# Nanobody substitutions against a bacterial host attachment protein

Target, a bacterial host attachment protein (possibly a single domain): MKKEVGLWIDHRKAVIVTIEDEIEVTLEIRSNVEKHARFSSGAQSKDPNQPKGSTAEDMRDRQFGDHLDSFYDGIISMIRKADSIWIFGPGEAKGELEKRLKLAGLGERIVGIETVDKMTDRQIATKIRDRYLR

Starting nanobody binder, numbered sequentially like the target: QVQLQESGGGSVQAGGSLTLSCAASGYGYISLSMGWFRQAPGKENEGVAAISLYGGSITYADSVKGRFTISRDNAKDTVYLRMNSLKPEDTAIYYCASIFLNLRSGQFEDYWGQGTQVTVSS

The predicted pose of the binder on its target:
Amino acid sequence: MKKEVGLWIDHRKAVIVTIEDEIEVTLEIRSNVEKHARFSSGAQSKDPNQPKGSTAEDMRDRQFGDHLDSFYDGIISMIRKADSIWIFGPGEAKGELEKRLKLAGLGERIVGIETVDKMTDRQIATKIRDRYLR
Amino acid sequence: QVQLQESGGGSVQAGGSLTLSCAASGYGYISLSMGWFRQAPGKENEGVAAISLYGGSITYADSVKGRFTISRDNAKDTVYLRMNSLKPEDTAIYYCASIFLNLRSGQFEDYWGQGTQVTVSS
Repeated sequence: MKKEVGLWIDHRKAVIVTIEDEIEVTLEIRSNVEKHARFSSGAQSKDPNQPKGSTAEDMRDRQFGDHLDSFYDGIISMIRKADSIWIFGPGEAKGELEKRLKLAGLGERIVGIETVDKMTDRQIATKIRDRYLR
Repeated sequence: QVQLQESGGGSVQAGGSLTLSCAASGYGYISLSMGWFRQAPGKENEGVAAISLYGGSITYADSVKGRFTISRDNAKDTVYLRMNSLKPEDTAIYYCASIFLNLRSGQFEDYWGQGTQVTVSS
């Protein structure tokens, strides 16, 4: 059973296409770089657990660090069991993900990293299908 | 359907030790960064310690460095806070918090536990 992954990534989102036993699944993960992030107890929350005097987002930024850490960890969590990982995208995010994959011991599974322009989800799926389903 | 289940709170004399734990669960969610916050009576909530899922990022508040150790068991989605050399000023309600990825929406969501009391007497 070979699990093959390709993904398009920039700092706003990742479109992950997984092919296993010729079955294709697509998932989109959006980074939360916008400042309108909603902690579940946000501005209109009645959550008794929410600390008073600070927004949940403000406390998250102080303690949990960069929003991109969770974005990359989320992607890695989805792809860590793949036998092959192909990464493409227009900017720096693909290289940042590569470094984190290597630190997680998954560097040998990376079969390619490619600079591409912005692509539609259909174009992304076609590109990945053409590589893995011959 | 996300759940953060805290345990390990209690009372201890100054100089003692406690270990808090927090298990994360939720069908259709992945727990990512996890950490601990605390709130003493009459004070604002403060971050205590946090740990990322894969990046090896660990942070501590200056007031607990060298005394507290955060760790996690990713197979159990559980974070631990080992608290040594406890002082009366460590008395607070300790809250587990986690960032989750919602697999249906592709969105990140933050959740808090209900809190567990830690009391350190002189």

All structures and outcomes here were computed; none was measured.

## 1. L53D and S105A

The binder's Leu53 packed against and backbone-bonded to target Asp73, while its Ser105 grazed target Glu28. The takeaway for L53D and S105A was that predicted binding deteriorated.

Asp53 hydrogen-bonded to target Ser77 instead, and Ala105 backbone-bonded to target Arg30. Placing a carboxylate near target Asp73 may have cost more than these bonds returned.

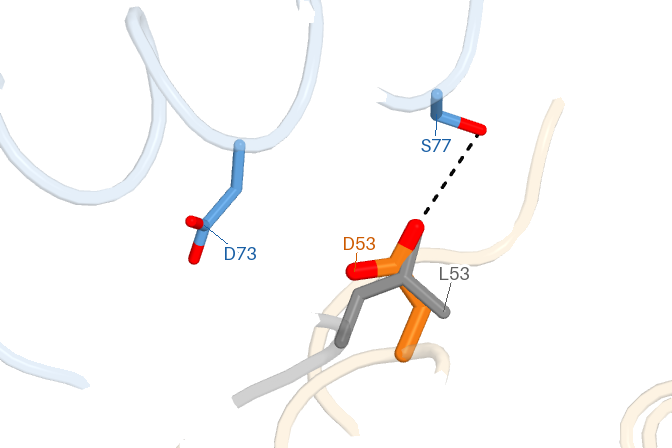
L53D with target Asp73 and Ser77, showing the old side chain in gray, the new in orange and target residues in blue. Only one of the repeated predictions is pictured each time, with dashes for its possible hydrogen bonds; the discussion ignores those that don't recur across predictions.

## 2. I30L, T59R and G106R

The binder's Ile30 packed on target Ser77, Thr59 hydrogen-bonded to target Gln63, and Gly106 paired backbones with target Arg30. Following these substitutions, the binder was predicted to bind about as strongly as before.

Leu30 and Arg59 only brushed the target, but Arg106 lay against target Leu27 and bonded to the target's Glu28 backbone. Gains and losses probably cancelled, and the starting design stayed the incumbent.

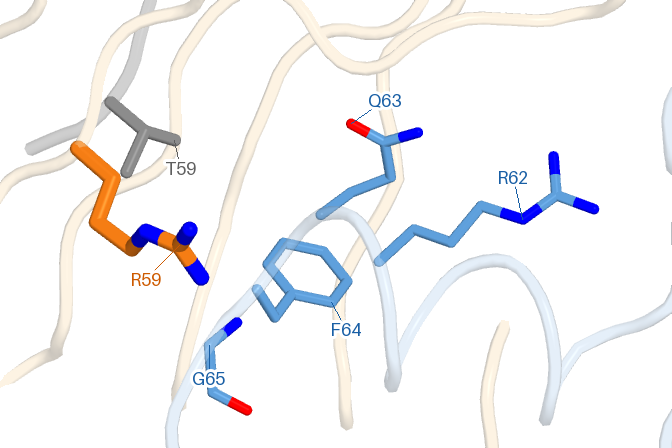
T59R with target Gln63, Phe64 and Gly65.

## 3. I99E and F108L

In CDR3, the binder's Ile99 rested on target Arg60, Phe64 and Ser70, and Phe108 on target Ile29, Ser70 and Phe71. For I99E with F108L, predicted binding was higher, and this variant became the incumbent.

Glu99 hydrogen-bonded to target Asn32 and Ser70. Leu108 still covered target Ser70 and Phe71, adding a backbone bond to target Lys35. Gaining polar bonds while keeping hydrophobic packing plausibly helped.

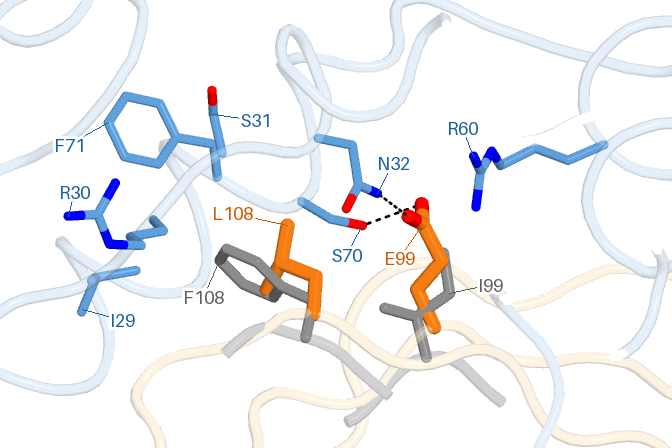
F108L and I99E with target Ile29, Asn32, Arg60, Ser70 and Phe71.

## 4. G56I, G106Y and D110N

The binder's Gly56 had no lasting contact, Gly106 paired backbones with target Arg30, and Asp110 formed a salt bridge with target Arg60. Under these substitutions, the modelled interface became stronger, and all three were carried forward.

The binder shifted. Ile56 reached target Leu103, Tyr106 covered target Leu27 and Met78, and Asn110 met target Phe39 and the Ser40 backbone. Hydrophobic side chains in place of glycines may have outweighed the lost salt bridge.

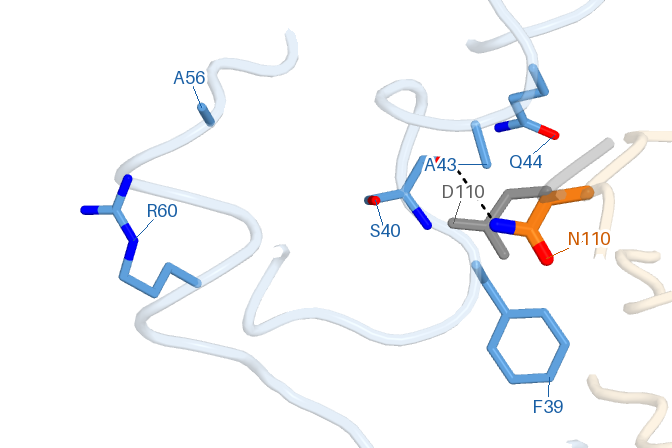
D110N with target Phe39, Ser40 and Arg60.

## 5. E99I, Y106G and N110D

The binder's Glu99 now bonded to target Arg38 and Ser70, Tyr106 covered target Leu27 and Met78, and Asn110 touched target Phe39 and Ser40. Once these reversions were made, the binder was expected to grip more loosely than the incumbent.

Ile99 returned to target Phe64, while Gly106 and Asp110 recovered their bonds to target Arg30 and Arg60, respectively. These apparently did not repay the loss of the glutamate's bonds and the tyrosine's packing.

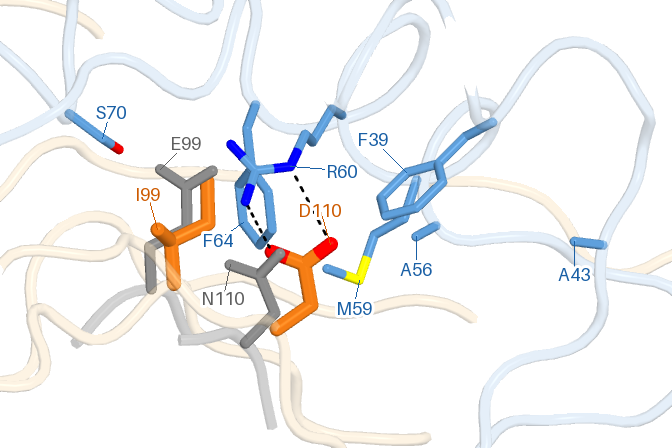
N110D and E99I with target Phe39, Arg60, Phe64 and Ser70.

## 6. E99I, Y106G and N110Y

The same binder residues were replaced, again giving up contacts with target Arg38, Ser70, Leu27, Met78 and Phe39. The binder bearing this set was predicted to stick about as well as the incumbent, which was retained.

In a shifted pose, Tyr110 packed on target Ala37, Arg60 and Phe64 and paired backbones with target Arg38. Only position 110 differed from variant 5, so tyrosine suited it better than aspartate here, probably by covering more nonpolar surface.

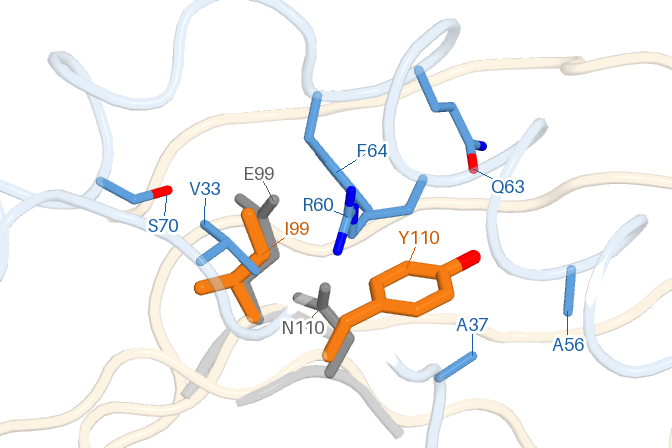
N110Y and E99I with target Ala37, Arg60, Phe64 and Ser70, with the old binder overlaid on the new pose.

## 7. S52N, L108Y and Y111Q

The binder's Ser52 touched target Asp69, Leu108 target Ser70 and Phe71, and Tyr111 target Asp47. The upshot of these substitutions was a decline in predicted binding.

The pose moved. Asn52 bonded to target Asp73 and Tyr108 to the target's Arg30 backbone, but Tyr108 left target Phe71 and Gln111 found no stable partner. Trading packing for polar bonds may have been the cost.

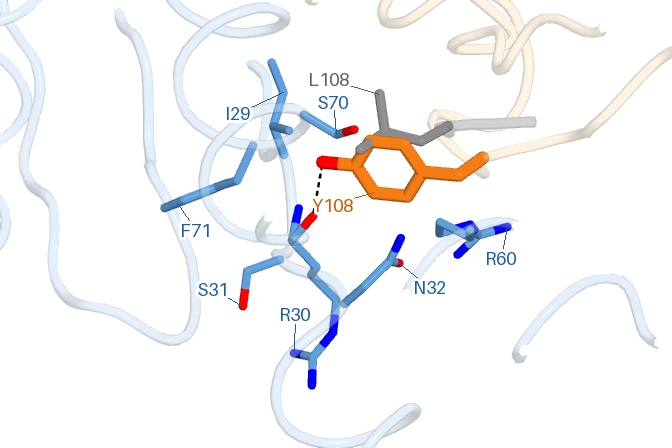
L108Y with target Arg30, Ser70 and Phe71.

## 8. L32F, I56T and Y106E

The binder's Leu32 sat on target Ser70, Asp73 and Gly74, Ile56 on target Leu103, and Tyr106 on target Leu27 and Met78. Following these substitutions, the binder was predicted to bind far more weakly.

No reliable pose emerged, so contacts could not explain the result. Making two hydrophobic contact residues polar while enlarging another was a possible cause.

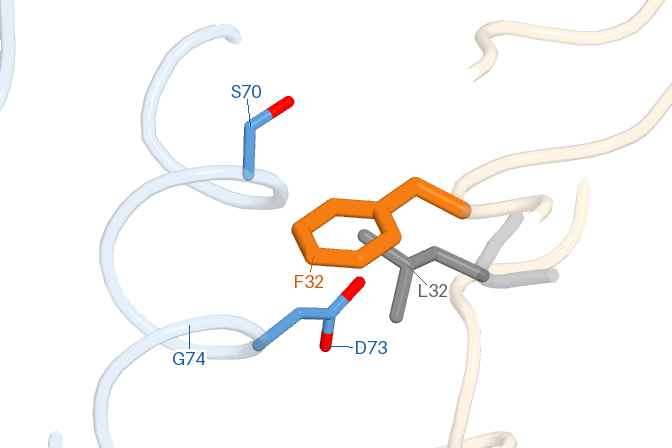
L32F with target Ser70, Asp73 and Gly74.

## 9. S33K, Y54F and N110F

The binder's Ser33 hydrogen-bonded to target Arg38 and Ser70, Tyr54 lay on target Asp73 and Ile76, and Asn110 met target Phe39 and Ser40. For this set, computed binding was higher, giving a new incumbent.

The binder resettled. Lys33 formed a salt bridge with target Asp69 and bonded to the backbones of target Phe64 and Asp66. Phe54 additionally reached target Arg80 and Ala104. Phe110 packed on target Ala56, Arg60 and Phe64, pairing backbones with target Glu34 and His36. Complementary charge and broader aromatic packing probably both contributed.

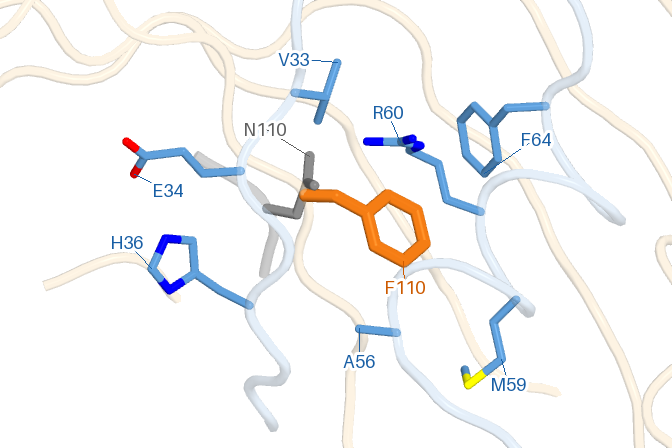
N110F with target Glu34, His36, Ala56, Arg60 and Phe64.

## 10. L32N, S52D and F110N

The binder's Leu32 covered target Ser70, Asp73 and Gly74, Ser52 bonded to target Arg100, and Phe110 joined target Phe64 and the Glu34–His36 loop. Under these substitutions, the modelled interface became much weaker.

As the pose shifted, Asn32 managed only a bond to the target's Ser70 backbone, and Asn110 skimmed the surface. Asp52 bridged to target Arg100 but sat near the like-charged target Asp73. Lost packing, repulsion and the broken salt bridge from binder Lys33 probably added up.

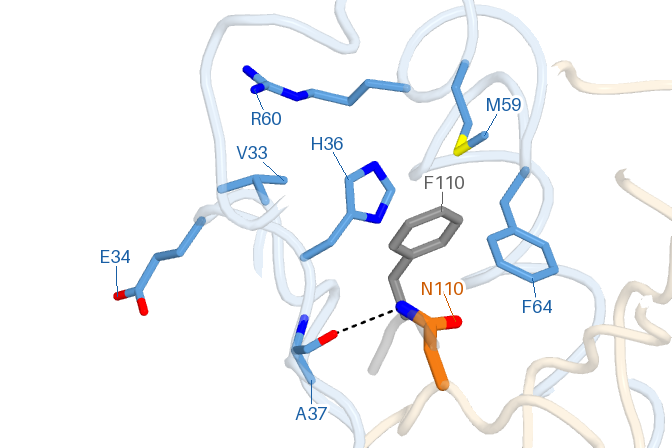
F110N with target Glu34, His36, Arg60 and Phe64.

## 11. G35L, L103I and L108T

The binder's Gly35 grazed target Phe64, and its Leu103 packed on target Met78. Its Leu108 touched target Ser31, Val33 and Phe71 and paired backbones with target Glu34. With these substitutions, the binder's predicted grip was looser than the incumbent's.

Leu35 gained target Arg60 and Phe64 in an altered pose, but Ile103 slipped from target Met78 and Thr108 lost target Ser31 and Phe71. The β-branched replacements may have lacked leucine's reach.

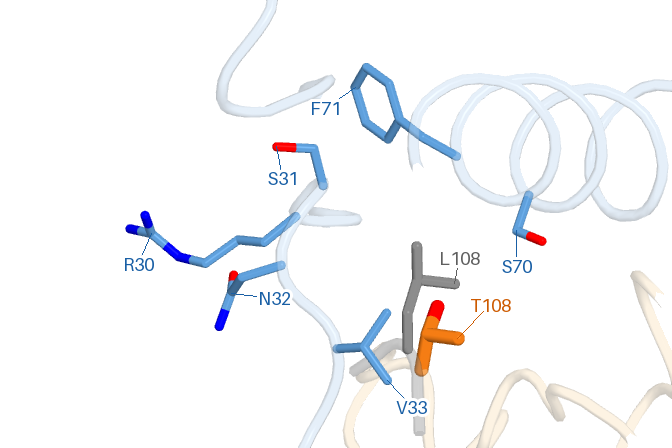
L108T with target Ser31, Val33 and Phe71.

## 12. S52T, L108G and E109D

The binder's Ser52 bonded to target Arg100, Leu108 packed between target Val33 and Phe71, and Glu109 lay on target His36, near the like-charged target Glu34. The binder bearing these substitutions was expected to stick worse than the incumbent.

Thr52 exchanged its bond for packing on target Asp69, Gly108 only brushed target Asn32, and Asp109 had no lasting contact. Removing the leucine's packing was a likely contributor.

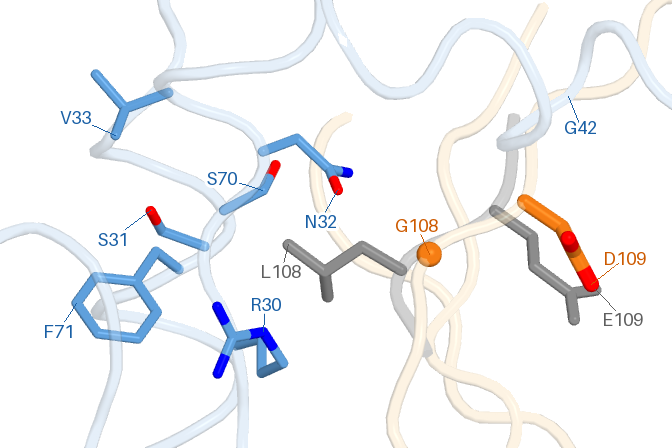
L108G and E109D with target Asn32, Val33 and Phe71.

## 13. S57G, E99G and E109R

The binder's Ser57 hydrogen-bonded to target Asp69, and Glu109 touched target His36. Its Glu99 packed on target Arg60 and Phe64 and bonded to target Ser70. The takeaway for this set was that predicted binding deteriorated sharply.

Gly57 and Arg109 held nothing steadily, and Gly99 scarcely reached target Ser70. The glycines probably removed useful bonds and loosened the loops, while the charge reversal produced no salt bridge to target Glu34.

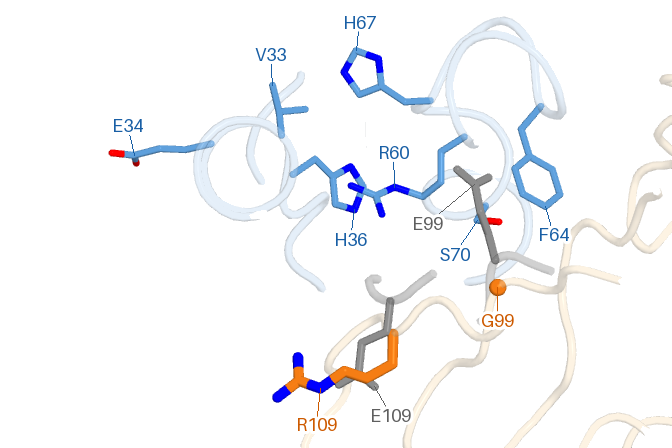
E99G and E109R with target Glu34, His36, Arg60, Phe64 and Ser70.

## 14. L32F, M34N and A50N

The binder's Leu32 rested on target Ser70, Asp73 and Gly74, while Met34 and Ala50 grazed target Phe64 and Gln63, respectively. Following these substitutions, the binder was predicted to bind much more weakly.

Phe32 kept the same partners, Asn34 remained marginal, and Asn50 gained contacts with target Gln63 and Phe64. The pose shifted and bonds to target Arg62, Ser70 and Arg100 disappeared, but contacts hardly explained so large a drop. Position 34 usually faces a nanobody's core, which asparagine may have disturbed.

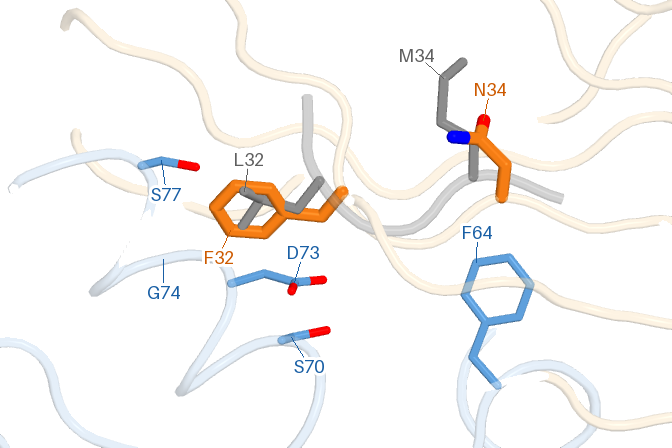
L32F and M34N with target Phe64, Ser70, Asp73 and Gly74.

## 15. L32I, F54L and F110W

The binder's Leu32 covered target Ser70, Asp73 and Gly74, and Phe54 spanned target Asp73, Ile76, Arg80 and Ala104. Its Phe110 packed around target Phe64 and bonded to the target's Glu34–His36 loop. For these substitutions, predicted binding was lower.

Ile32 lost target Gly74, Leu54 kept only target Ala104, and Trp110 merely brushed target His36 and Gln44. Binder Lys33 also lost its salt bridge. Shape evidently mattered beyond hydrophobicity.

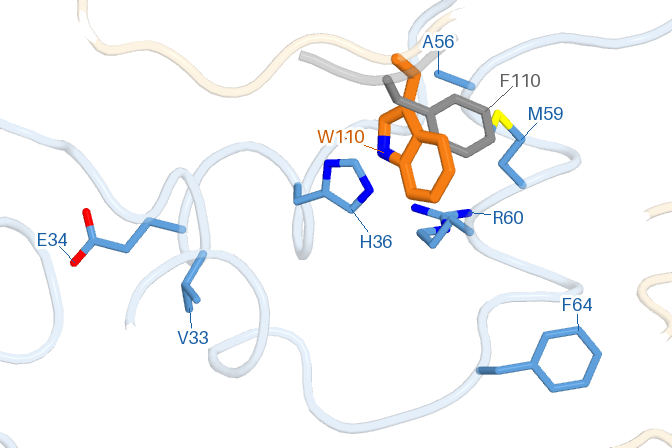
F110W with target Glu34, His36, Arg60 and Phe64.

## The resulting design

Variant 9 was best overall, with a confidently modelled interface and far better predicted binding than the start. It carried S33K, Y54F, G56I, I99E, G106Y, F108L and D110F.

Final sequence: QVQLQESGGGSVQAGGSLTLSCAASGYGYISLKMGWFRQAPGKENEGVAAISLFGISITYADSVKGRFTISRDNAKDTVYLRMNSLKPEDTAIYYCASEFLNLRSYQLEFYWGQGTQVTVSS

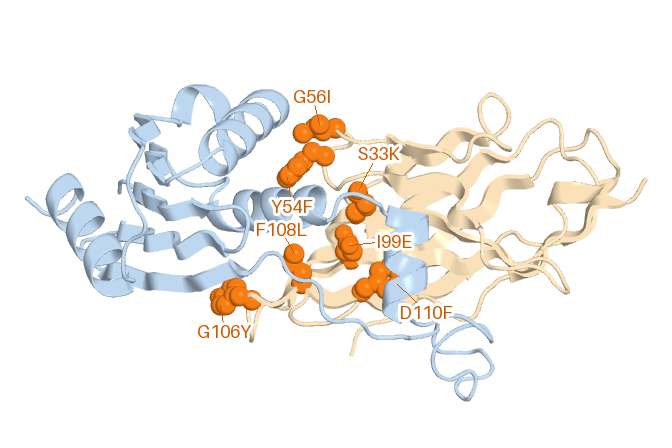
The final complex, with the target in pale blue, the binder in pale orange and side chains differing from the start as orange spheres.

## What the target wants

Substitutions were always grouped, so most single-position preferences remained inferences. The predictions favored hydrophobic binder residues of the right shape: Leu32 over target Gly74, Phe54 on target Ile76, Ile56 on target Leu103, Tyr106 on target Leu27 and Met78, and Leu108 against target Val33 and Phe71. At binder position 110, they favored phenylalanine on target Arg60 and Phe64, its backbone paired with the target's Glu34–His36 loop; tyrosine also served in another background.

The favored polar contacts joined binder Lys33 and Ser57 to target Asp69, binder Ser52 to target Arg100, and binder Glu99 to target Ser70. The predictions argued against acidic binder residues at 52 or 53 near target Asp73, replacing Leu32 or Leu108, glycine at 99, and tryptophan at 110.